The starting design is a nanobody that sits against the bacterial cobalamin biosynthesis protein CbiX, using all three CDR loops and part of its framework.

Target: MDVRRFLKGMDKNQNAAVLIVGHGSTVNPDSSAPTWIHAREIQGRKIFGDVRCAFWKEEPSLRDARFFFDDKTIRKVFVVPNFISEGYFTQAVIPRELELKGPVTTRANGQISNQWATTRL

Starting nanobody: QVQLVESGGGLVQAGGSLRLSCAASGIDIEDLDMAWYRQDPGKQRALVARINTEGNTYYDDSVKGRFTISRDNAKNTVHLQMNSLKPEDTAVYYCNAYDRSGVRYYWGQGTQVTVSS

Here is the predicted structure of the unmutated complex.
């Protein structure tokens, strides 16, 4: 993932959040470090109100990620897969675990409602 | 050094109650999203309850109406009131904090909750 390319032309929007999704590893805890580095780079630009990571094989888990954004000011969540290619994980696993139902999914969690969309390189 | 220390776990009969506490040091929880996770043997930790900096809460469906998360920013503590406990609530419970500005999670060492039938 190229953070500079992802951020090109984006205006500050504190009502938007980013969820970067990586694979992770149960045997090498350093496998998630590049994803956290990207997240901290994005947060340092102060474009978004919230920047988080989720992983298939590590914590915080992709299984819980649909519940991460409970701030009323977050109206949109960009889901950014941290993979080189679109494969089974990006096309099937991420949409399944995040309950995505097309290019834009509206999600309610208690009194909070926001839109989720996958963004590609 | 940031440290989260859980307490209040133990053995309780089904239908009983426990109150878990998480004391934070080295950081003010006022600026943190706080949570409780549980871990079953051989599984990843799973979210049980969360409370953000504004007091908004989330609960897993399995604990709604039975568990209550709360924060006391003045005492730098977070609690999980666990009522109507069931044997399936048996797990190690972890306190968790998320720092949005630092993009970093912190974890406690966990406290055992055991619910006997």
């Amino acid at each position: 993932m190229d953070v500079r390319r992802f951020l090109k032309g984006m205006d500050k929007n504190q009502n938007a959040a980013v969820l970067i999704v990586g694979h992770g590893s149960t045997v090498n805890p350093d496998s998630s470090a590049p994803t956290w580095i990207h997240a901290r780079e994005i947060q340092g630009r102060k474009i978004f109100g919230d920047v988080r990571c989720a992983f298939w094989k590590e914590e915080p888990s992709l299984r819980d990620a649909r519940f991460f954004f409970d701030d009323k000011t977050i109206r949109k969540v960009f889901v950014v897969p941290n993979f080189i290619s679109e494969g089974y994980f990006t096309q099937a696993v991420i949409p399944r675990e995040l309950e995505l139902k097309g290019p834009v999914t509206t999600r309610a969690n208690g009194q909070i409602s926001n839109q989720w969309a996958t963004t590609r390189l | 050094q940031v440290q989260l220390v859980e307490s209040g776990g133990g053995l309780v009969q089904a239908g009983g109650s426990l109150r878990l506490s998480c004391a934070a040091s080295g950081i003010d929880i006022e600026d943190l999203d706080m949570a409780w996770y549980r871990q079953d043997p051989g599984k990843q930790r799973a979210l049980v309850a969360r409370i953000n900096t504004e007091g908004n809460t989330y609960y897993d469906d399995s604990v709604k109406g039975r568990f209550t998360i709360s924060r006391d920013n003045a005492k730098n503590t977070v609690h999980l009131q666990m009522n109507s406990l069931k044997p399936e609530d048996t797990a190690v419970y972890y306190c968790n904090a998320y720092d949005r500005s630092g993009v970093r999670y912190y974890w406690g060492q966990g406290t055992q909750v055991t619910v006997s039938s």

All structures here are computed models, and the binding effects are predicted from them, not measured. Numbering is sequential along each chain and follows no antibody scheme.

In the binder's CDR3, Val103 lies on the target helix running from Trp36 to Gln43, Tyr105 touches target Trp36 and Pro60, and Tyr98 reaches a target strand. Binder Asp33, Arg50 and Arg100 form salt bridges with target Arg52, Asp70 and Asp50, respectively. Framework residues Gln44, Arg45, Leu47 and Trp107 meet the target between Lys57 and Asp64. This nanobody is the first working design.

## Variant 1: Y105L

Q: Would the Y105L variant outcompete the working design for the target?

A: Yes, it is predicted to, and Y105L is carried forward. Both tyrosine and leucine at this CDR3 position rest against target Trp36 and Pro60. With the partners unchanged, leucine may simply fit this nonpolar patch better.

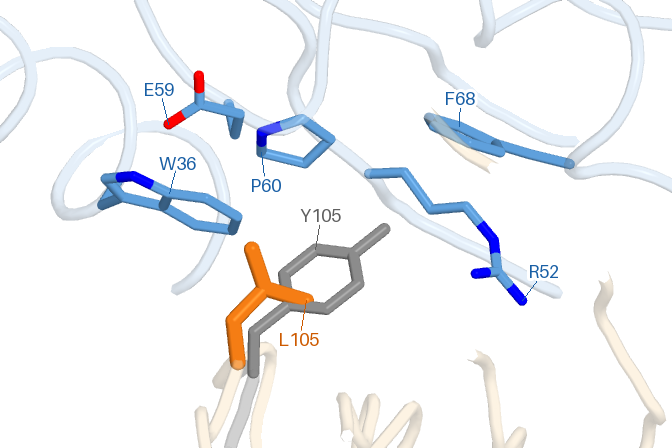
Y105L beside target Trp36 and Pro60, with the old side chain gray, the new one orange and target residues blue. Each close-up shows one of several predicted models, with close polar atoms joined by dashes; the description keeps to bonds found in a majority of the models.

## Variant 2: N52H

Q: Does N52H impair binding to the target?

A: Yes, predicted binding is impaired. In CDR2, Asn52 hydrogen-bonds to both the side chain and backbone of target Asp70. Histidine loses these bonds and leans on target Asp71, perhaps because its ring cannot match the small amide's geometry.

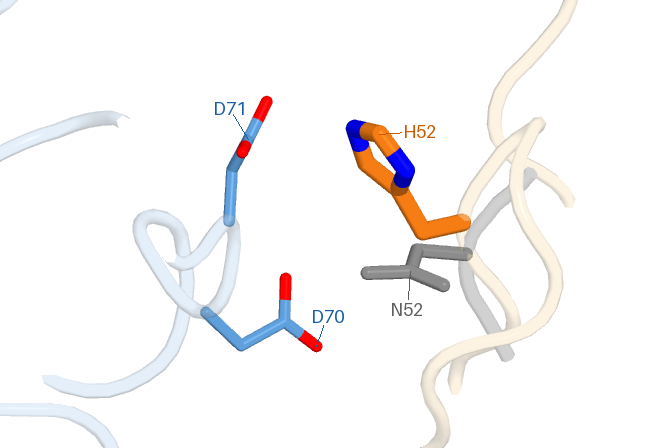
N52H beside target Asp70 and Asp71.

## Variant 3: D28T

Q: Is binding better after D28T, or not?

A: Not better; predicted binding is about the same, so Asp28 stays. Neither side chain at this CDR1 position keeps a lasting contact with the target.

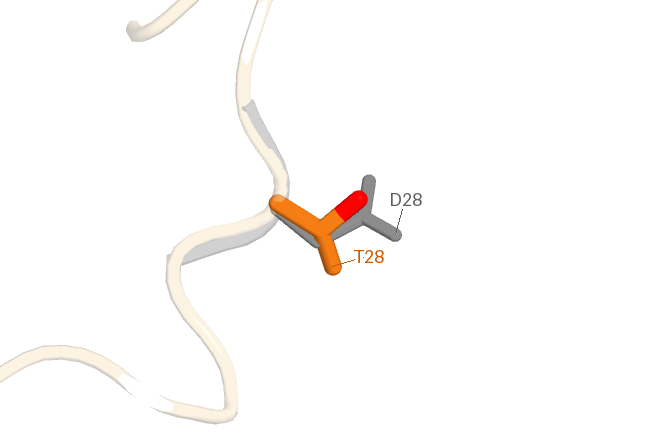
D28T, with no target residue near enough to draw.

## Variant 4: R100V

Q: Would R100V tighten or loosen the grip on the target?

A: Loosen it, the models predict. In CDR3, Arg100 forms salt bridges with target Asp50 and Asp71. Valine still touches Asp50, and its backbone hydrogen-bonds to target Gln43, but that apparently cannot replace the lost charge pairs.

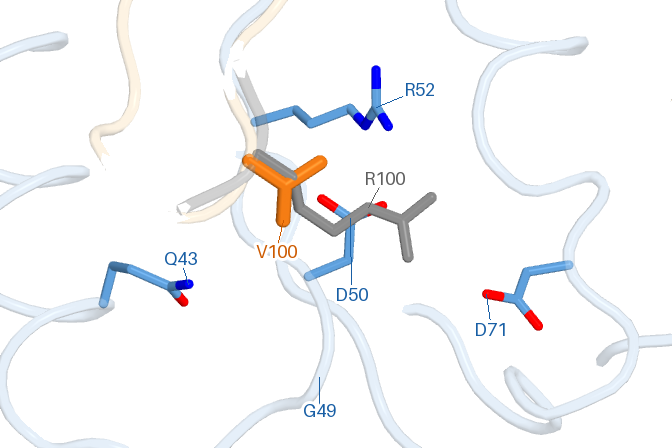
R100V among target Gln43, Asp50, Arg52 and Asp71.

## Variant 5: L105A

Q: Would the L105A variant outcompete the working design?

A: No, it is expected to lose by a wide margin. Binder Leu105 covers target Trp36 and Pro60, whereas alanine only grazes Trp36. A lone methyl group seems too small for this patch.

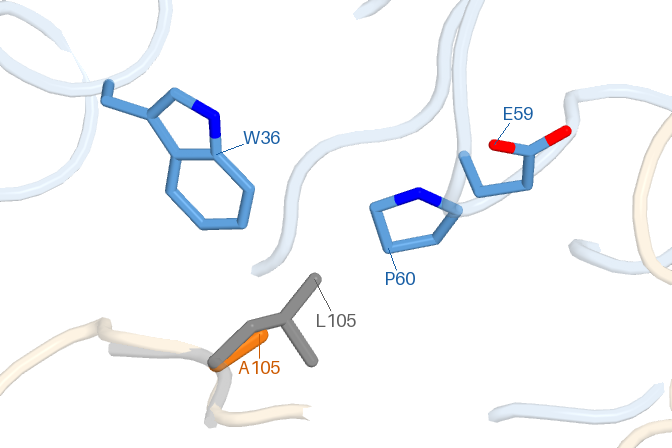
L105A beside target Trp36, Glu59 and Pro60.

## Variant 6: R50S

Q: Does R50S impair binding?

A: Yes, modelled binding suffers. In CDR2, Arg50 pairs with target Asp70, lies against Phe68 and hydrogen-bonds to the backbones of Phe67 and Phe68. The short serine keeps none of this, which probably outweighs any relief from removing a positive charge near target Arg52.

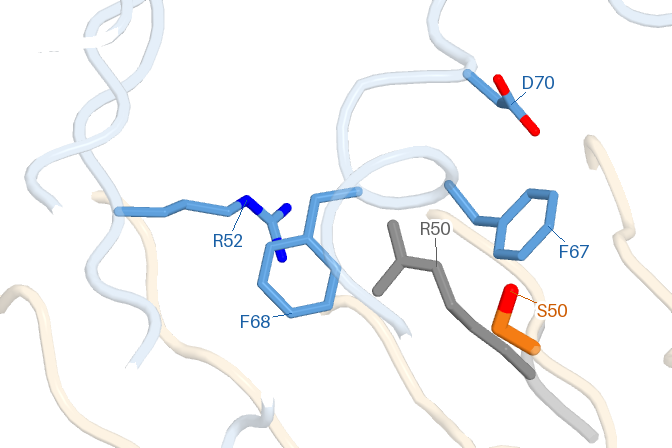
R50S among target Arg52, Phe67, Phe68 and Asp70.

## Variant 7: V103Y

Q: Is binding better after V103Y, or not?

A: It is predicted to be far worse. Binder Val103 nestles among Trp36, Ala39, Arg40 and Gln43 of the target helix, with a backbone hydrogen bond to Arg40. The tyrosine variant cannot be placed reliably, so crowding by the larger ring is only an inference.

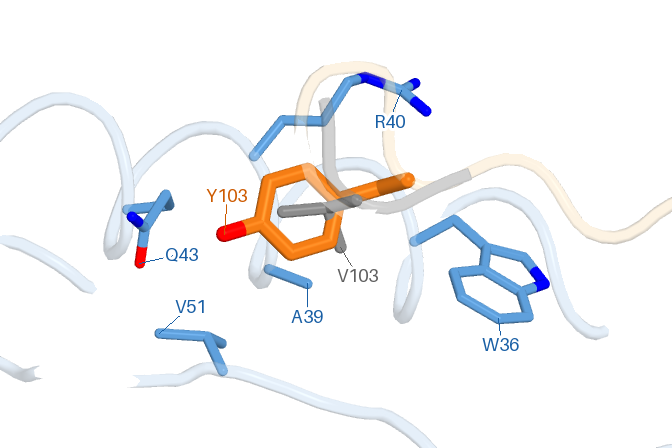
V103Y at target Trp36, Ala39, Arg40 and Gln43.

## Variant 8: R100L

Q: Would R100L tighten or loosen the grip?

A: Loosen it greatly, by prediction. Like valine, leucine touches target Asp50 and makes a backbone bond to Gln43, but forfeits both salt bridges. Binder Leu47 also loses its hydrogen bond to target Asp64. Charge again seems important, though the contacts do not clearly explain why leucine costs more than valine.

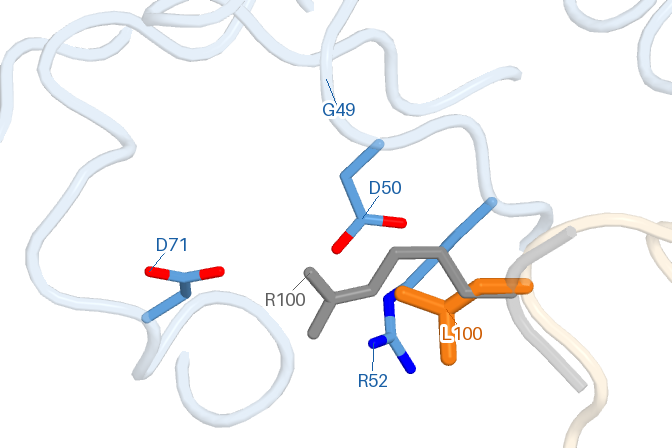
R100L among target Asp50, Arg52 and Asp71.

## Variant 9: L105F

Q: Would the L105F variant outcompete the working design?

A: No, it is predicted to lose. Phenylalanine meets target Trp36 and Pro60 just as leucine does. Since both aromatic residues and alanine trail leucine, the patch seems to prefer a medium-sized aliphatic shape.

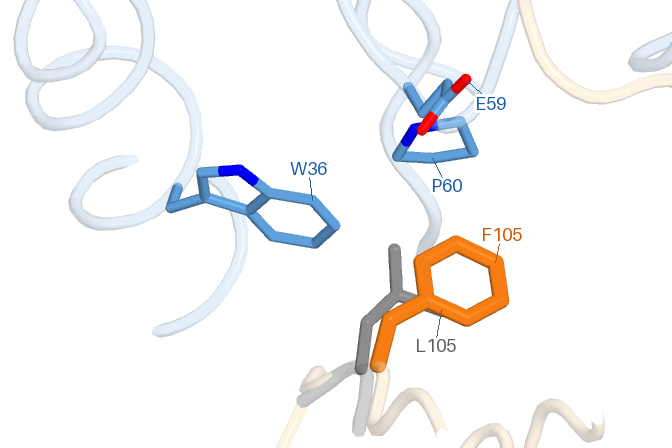
L105F beside target Trp36, Glu59 and Pro60.

## Variant 10: Y98D

Q: Does Y98D impair binding?

A: Yes, predicted binding is severely impaired. In CDR3, Tyr98 lies against target Arg52 and hydrogen-bonds to the backbone of Val51. The variant has no dependable pose. Aspartate is probably too short to reach that strand, however attractive its charge might be to Arg52.

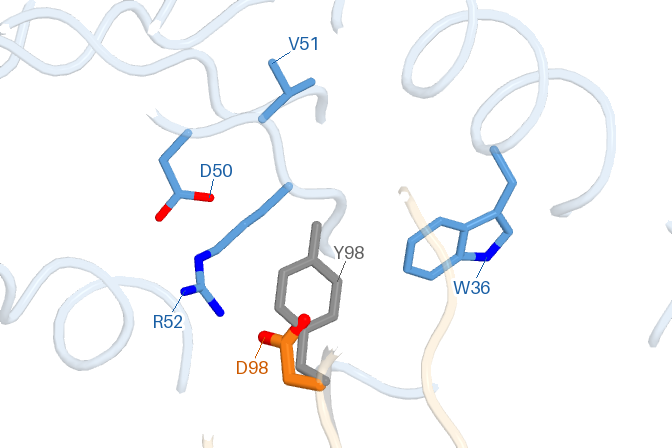
Y98D laid onto the working design's pose, near target Val51 and Arg52.

## Variant 11: Y98N

Q: Is binding better after Y98N, or not?

A: No, computed binding is much worse, and the binder's placement becomes uncertain. Asparagine is neutral, so aspartate's charge is unlikely to be the whole problem. Both lack the ring and reach that tyrosine brings to target Arg52 and Val51.

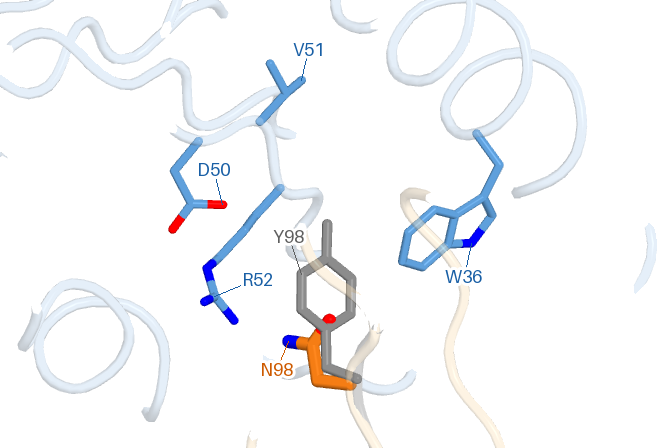
Y98N laid onto the working design's pose, near target Val51 and Arg52.

## Variant 12: D33N

Q: Would D33N tighten or loosen the grip?

A: The predicted grip loosens sharply. In CDR1, Asp33 forms a salt bridge with target Arg52, and with asparagine no trustworthy pose emerges. The two side chains are nearly the same size, which points to the negative charge as the important feature.

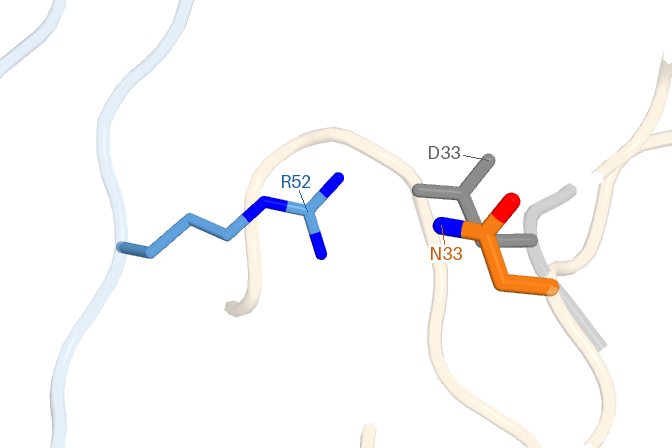
D33N beside target Arg52.

## Variant 13: Y98G

Q: Would the Y98G variant outcompete the working design?

A: No, it is expected to fall far behind. Glycine removes the side chain that meets target Val51 and Arg52, and the models cannot settle on a pose. A gap at the interface or a floppier CDR3 could be responsible.

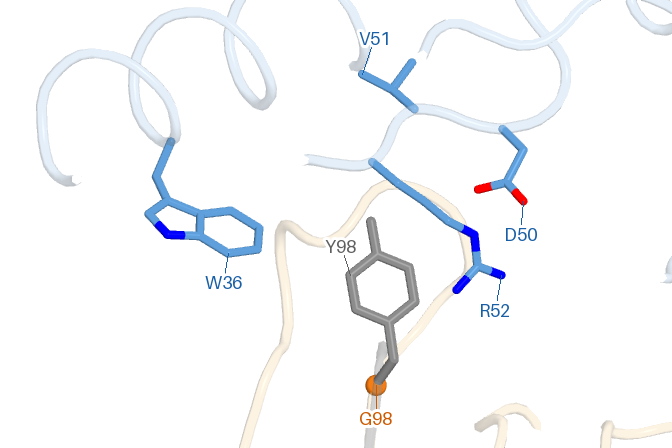
Y98G laid onto the working design's pose, near target Trp36, Val51 and Arg52.

## Variant 14: N56K

Q: Does N56K impair binding?

A: No, predicted binding is about the same, and Asn56 stays. This CDR2 asparagine only brushes target Asp70, while lysine rests on it and hydrogen-bonds to target Asn109. However, binder Arg50 and Asn52 each lose a hydrogen bond to the target backbone, so gains and losses may cancel.

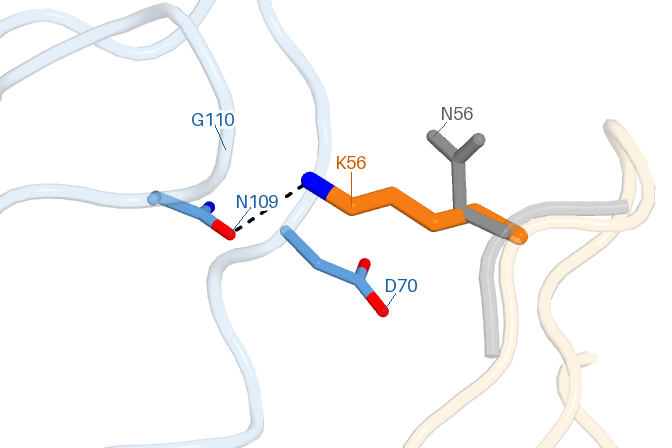
N56K beside target Asp70, Asn109 and Gly110.

## Variant 15: Y98L

Q: Is binding better after Y98L, or not?

A: It is far worse in the models, with no reliable placement. Leucine offers nonpolar bulk, but neither a flat ring for target Arg52 nor a hydroxyl for the Val51 backbone. Hydrophobicity alone appears insufficient.

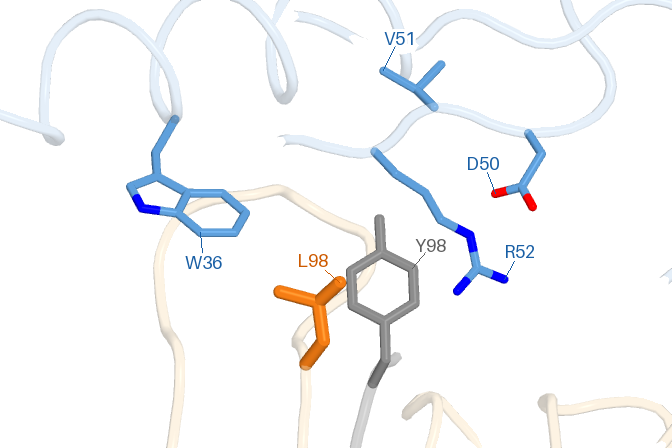
Y98L near target Trp36, Val51 and Arg52.

## Variant 16: Y98R

Q: Would Y98R tighten or loosen the grip?

A: A large loosening is predicted, and the pose is again uncertain. Arginine is long and can donate hydrogen bonds, but would put a positive charge beside target Arg52. Taken together, the replacements suggest that this position needs tyrosine's combination of ring and hydroxyl.

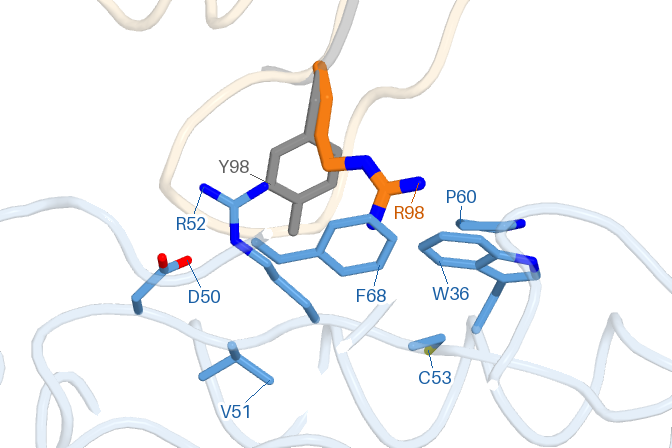
Y98R laid onto the working design's pose, near target Trp36, Val51, Arg52 and Phe68.

## Variant 17: G102N

Q: Would the G102N variant outcompete the working design?

A: Yes, it is expected to, and G102N joins Y105L in the working design. Both glycine and asparagine at this CDR3 position only skim target Arg40, so the contacts do not explain the gain. An effect on loop shape is possible.

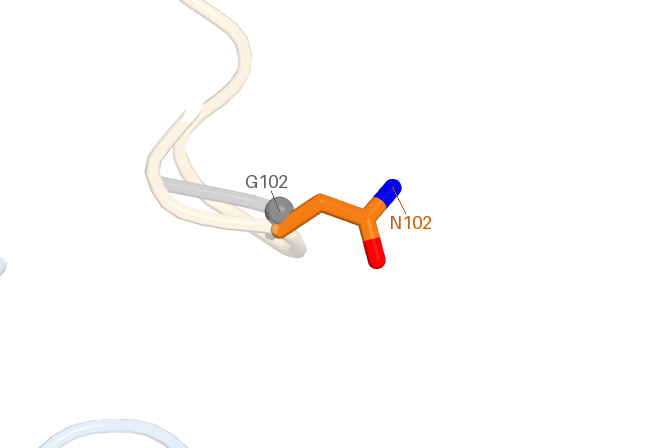
G102N, with no target residue near enough to draw.

## Variant 18: N52Q

Q: Does N52Q impair binding?

A: Yes, predicted binding weakens. Glutamine gives up Asn52's hydrogen bonds to target Asp70 and touches Asp71, as histidine does. Binder Arg50 also loses its salt bridge with Asp70. One extra methylene seems enough to disturb this CDR2 network.

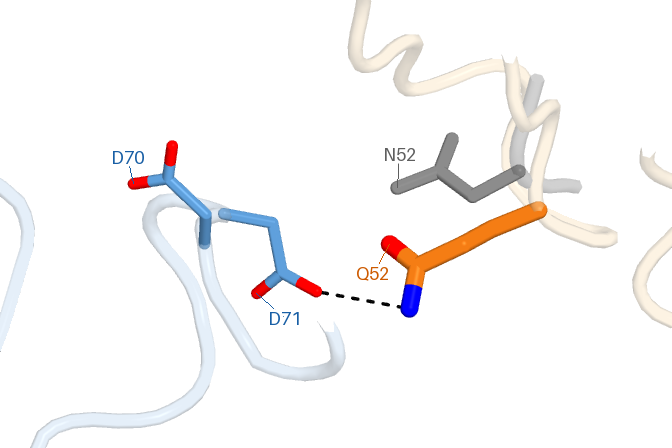
N52Q beside target Asp70 and Asp71.

## Variant 19: Y58Q

Q: Is binding better after Y58Q, or not?

A: Better, the models predict, and Y58Q is kept. In CDR2, Tyr58 rests on target Phe67. Glutamine retains that contact and adds target Asp70, although binder Gln44 loses a hydrogen bond to target Arg63. A flexible polar side chain may suit this boundary between aromatic and acidic surface.

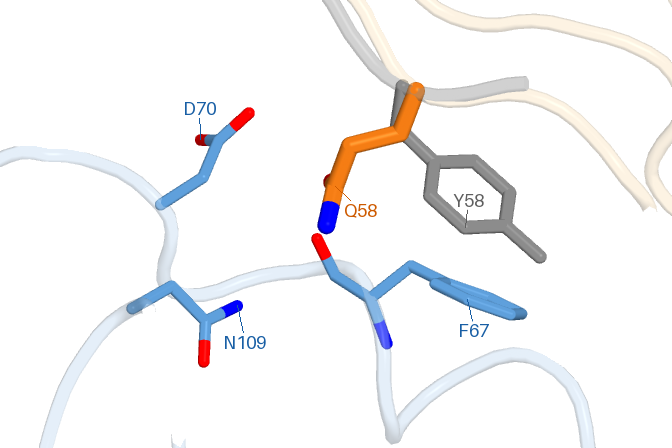
Y58Q beside target Phe67, Asp70 and Asn109.

## The final design

The best design overall is Y58Q/G102N/Y105L, which is predicted to bind far better than the start and has a confidently modelled interface.

Final nanobody: QVQLVESGGGLVQAGGSLRLSCAASGIDIEDLDMAWYRQDPGKQRALVARINTEGNTQYDDSVKGRFTISRDNAKNTVHLQMNSLKPEDTAVYYCNAYDRSNVRLYWGQGTQVTVSS

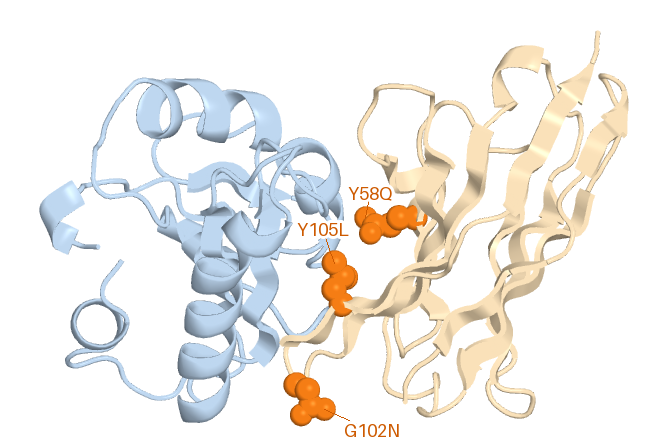
The final complex, with the target pale blue, the binder pale orange and the side chains changed by Y58Q/G102N/Y105L as orange spheres.

## What this target wants

The predictions favor a closely fitted CDR3: tyrosine at 98 for target Val51 and Arg52, a compact valine at 103 against the helix, and leucine at 105 on target Trp36 and Pro60. They also favor complementary charges, with binder Asp33 facing target Arg52, binder Arg50 facing Asp70, and binder Arg100 facing Asp50 and Asp71. Near target Asp70, the preferred binder residues are a short asparagine at 52 and glutamine at 58. Asparagine at 102 helps for reasons that remain unclear, while the mutations tried at 28 and 56 make little difference.

The binder changes to avoid, by these predictions, are neutralizing 33, 50 or 100, replacing Tyr98, enlarging 52 or 103, and making 105 either tiny or aromatic.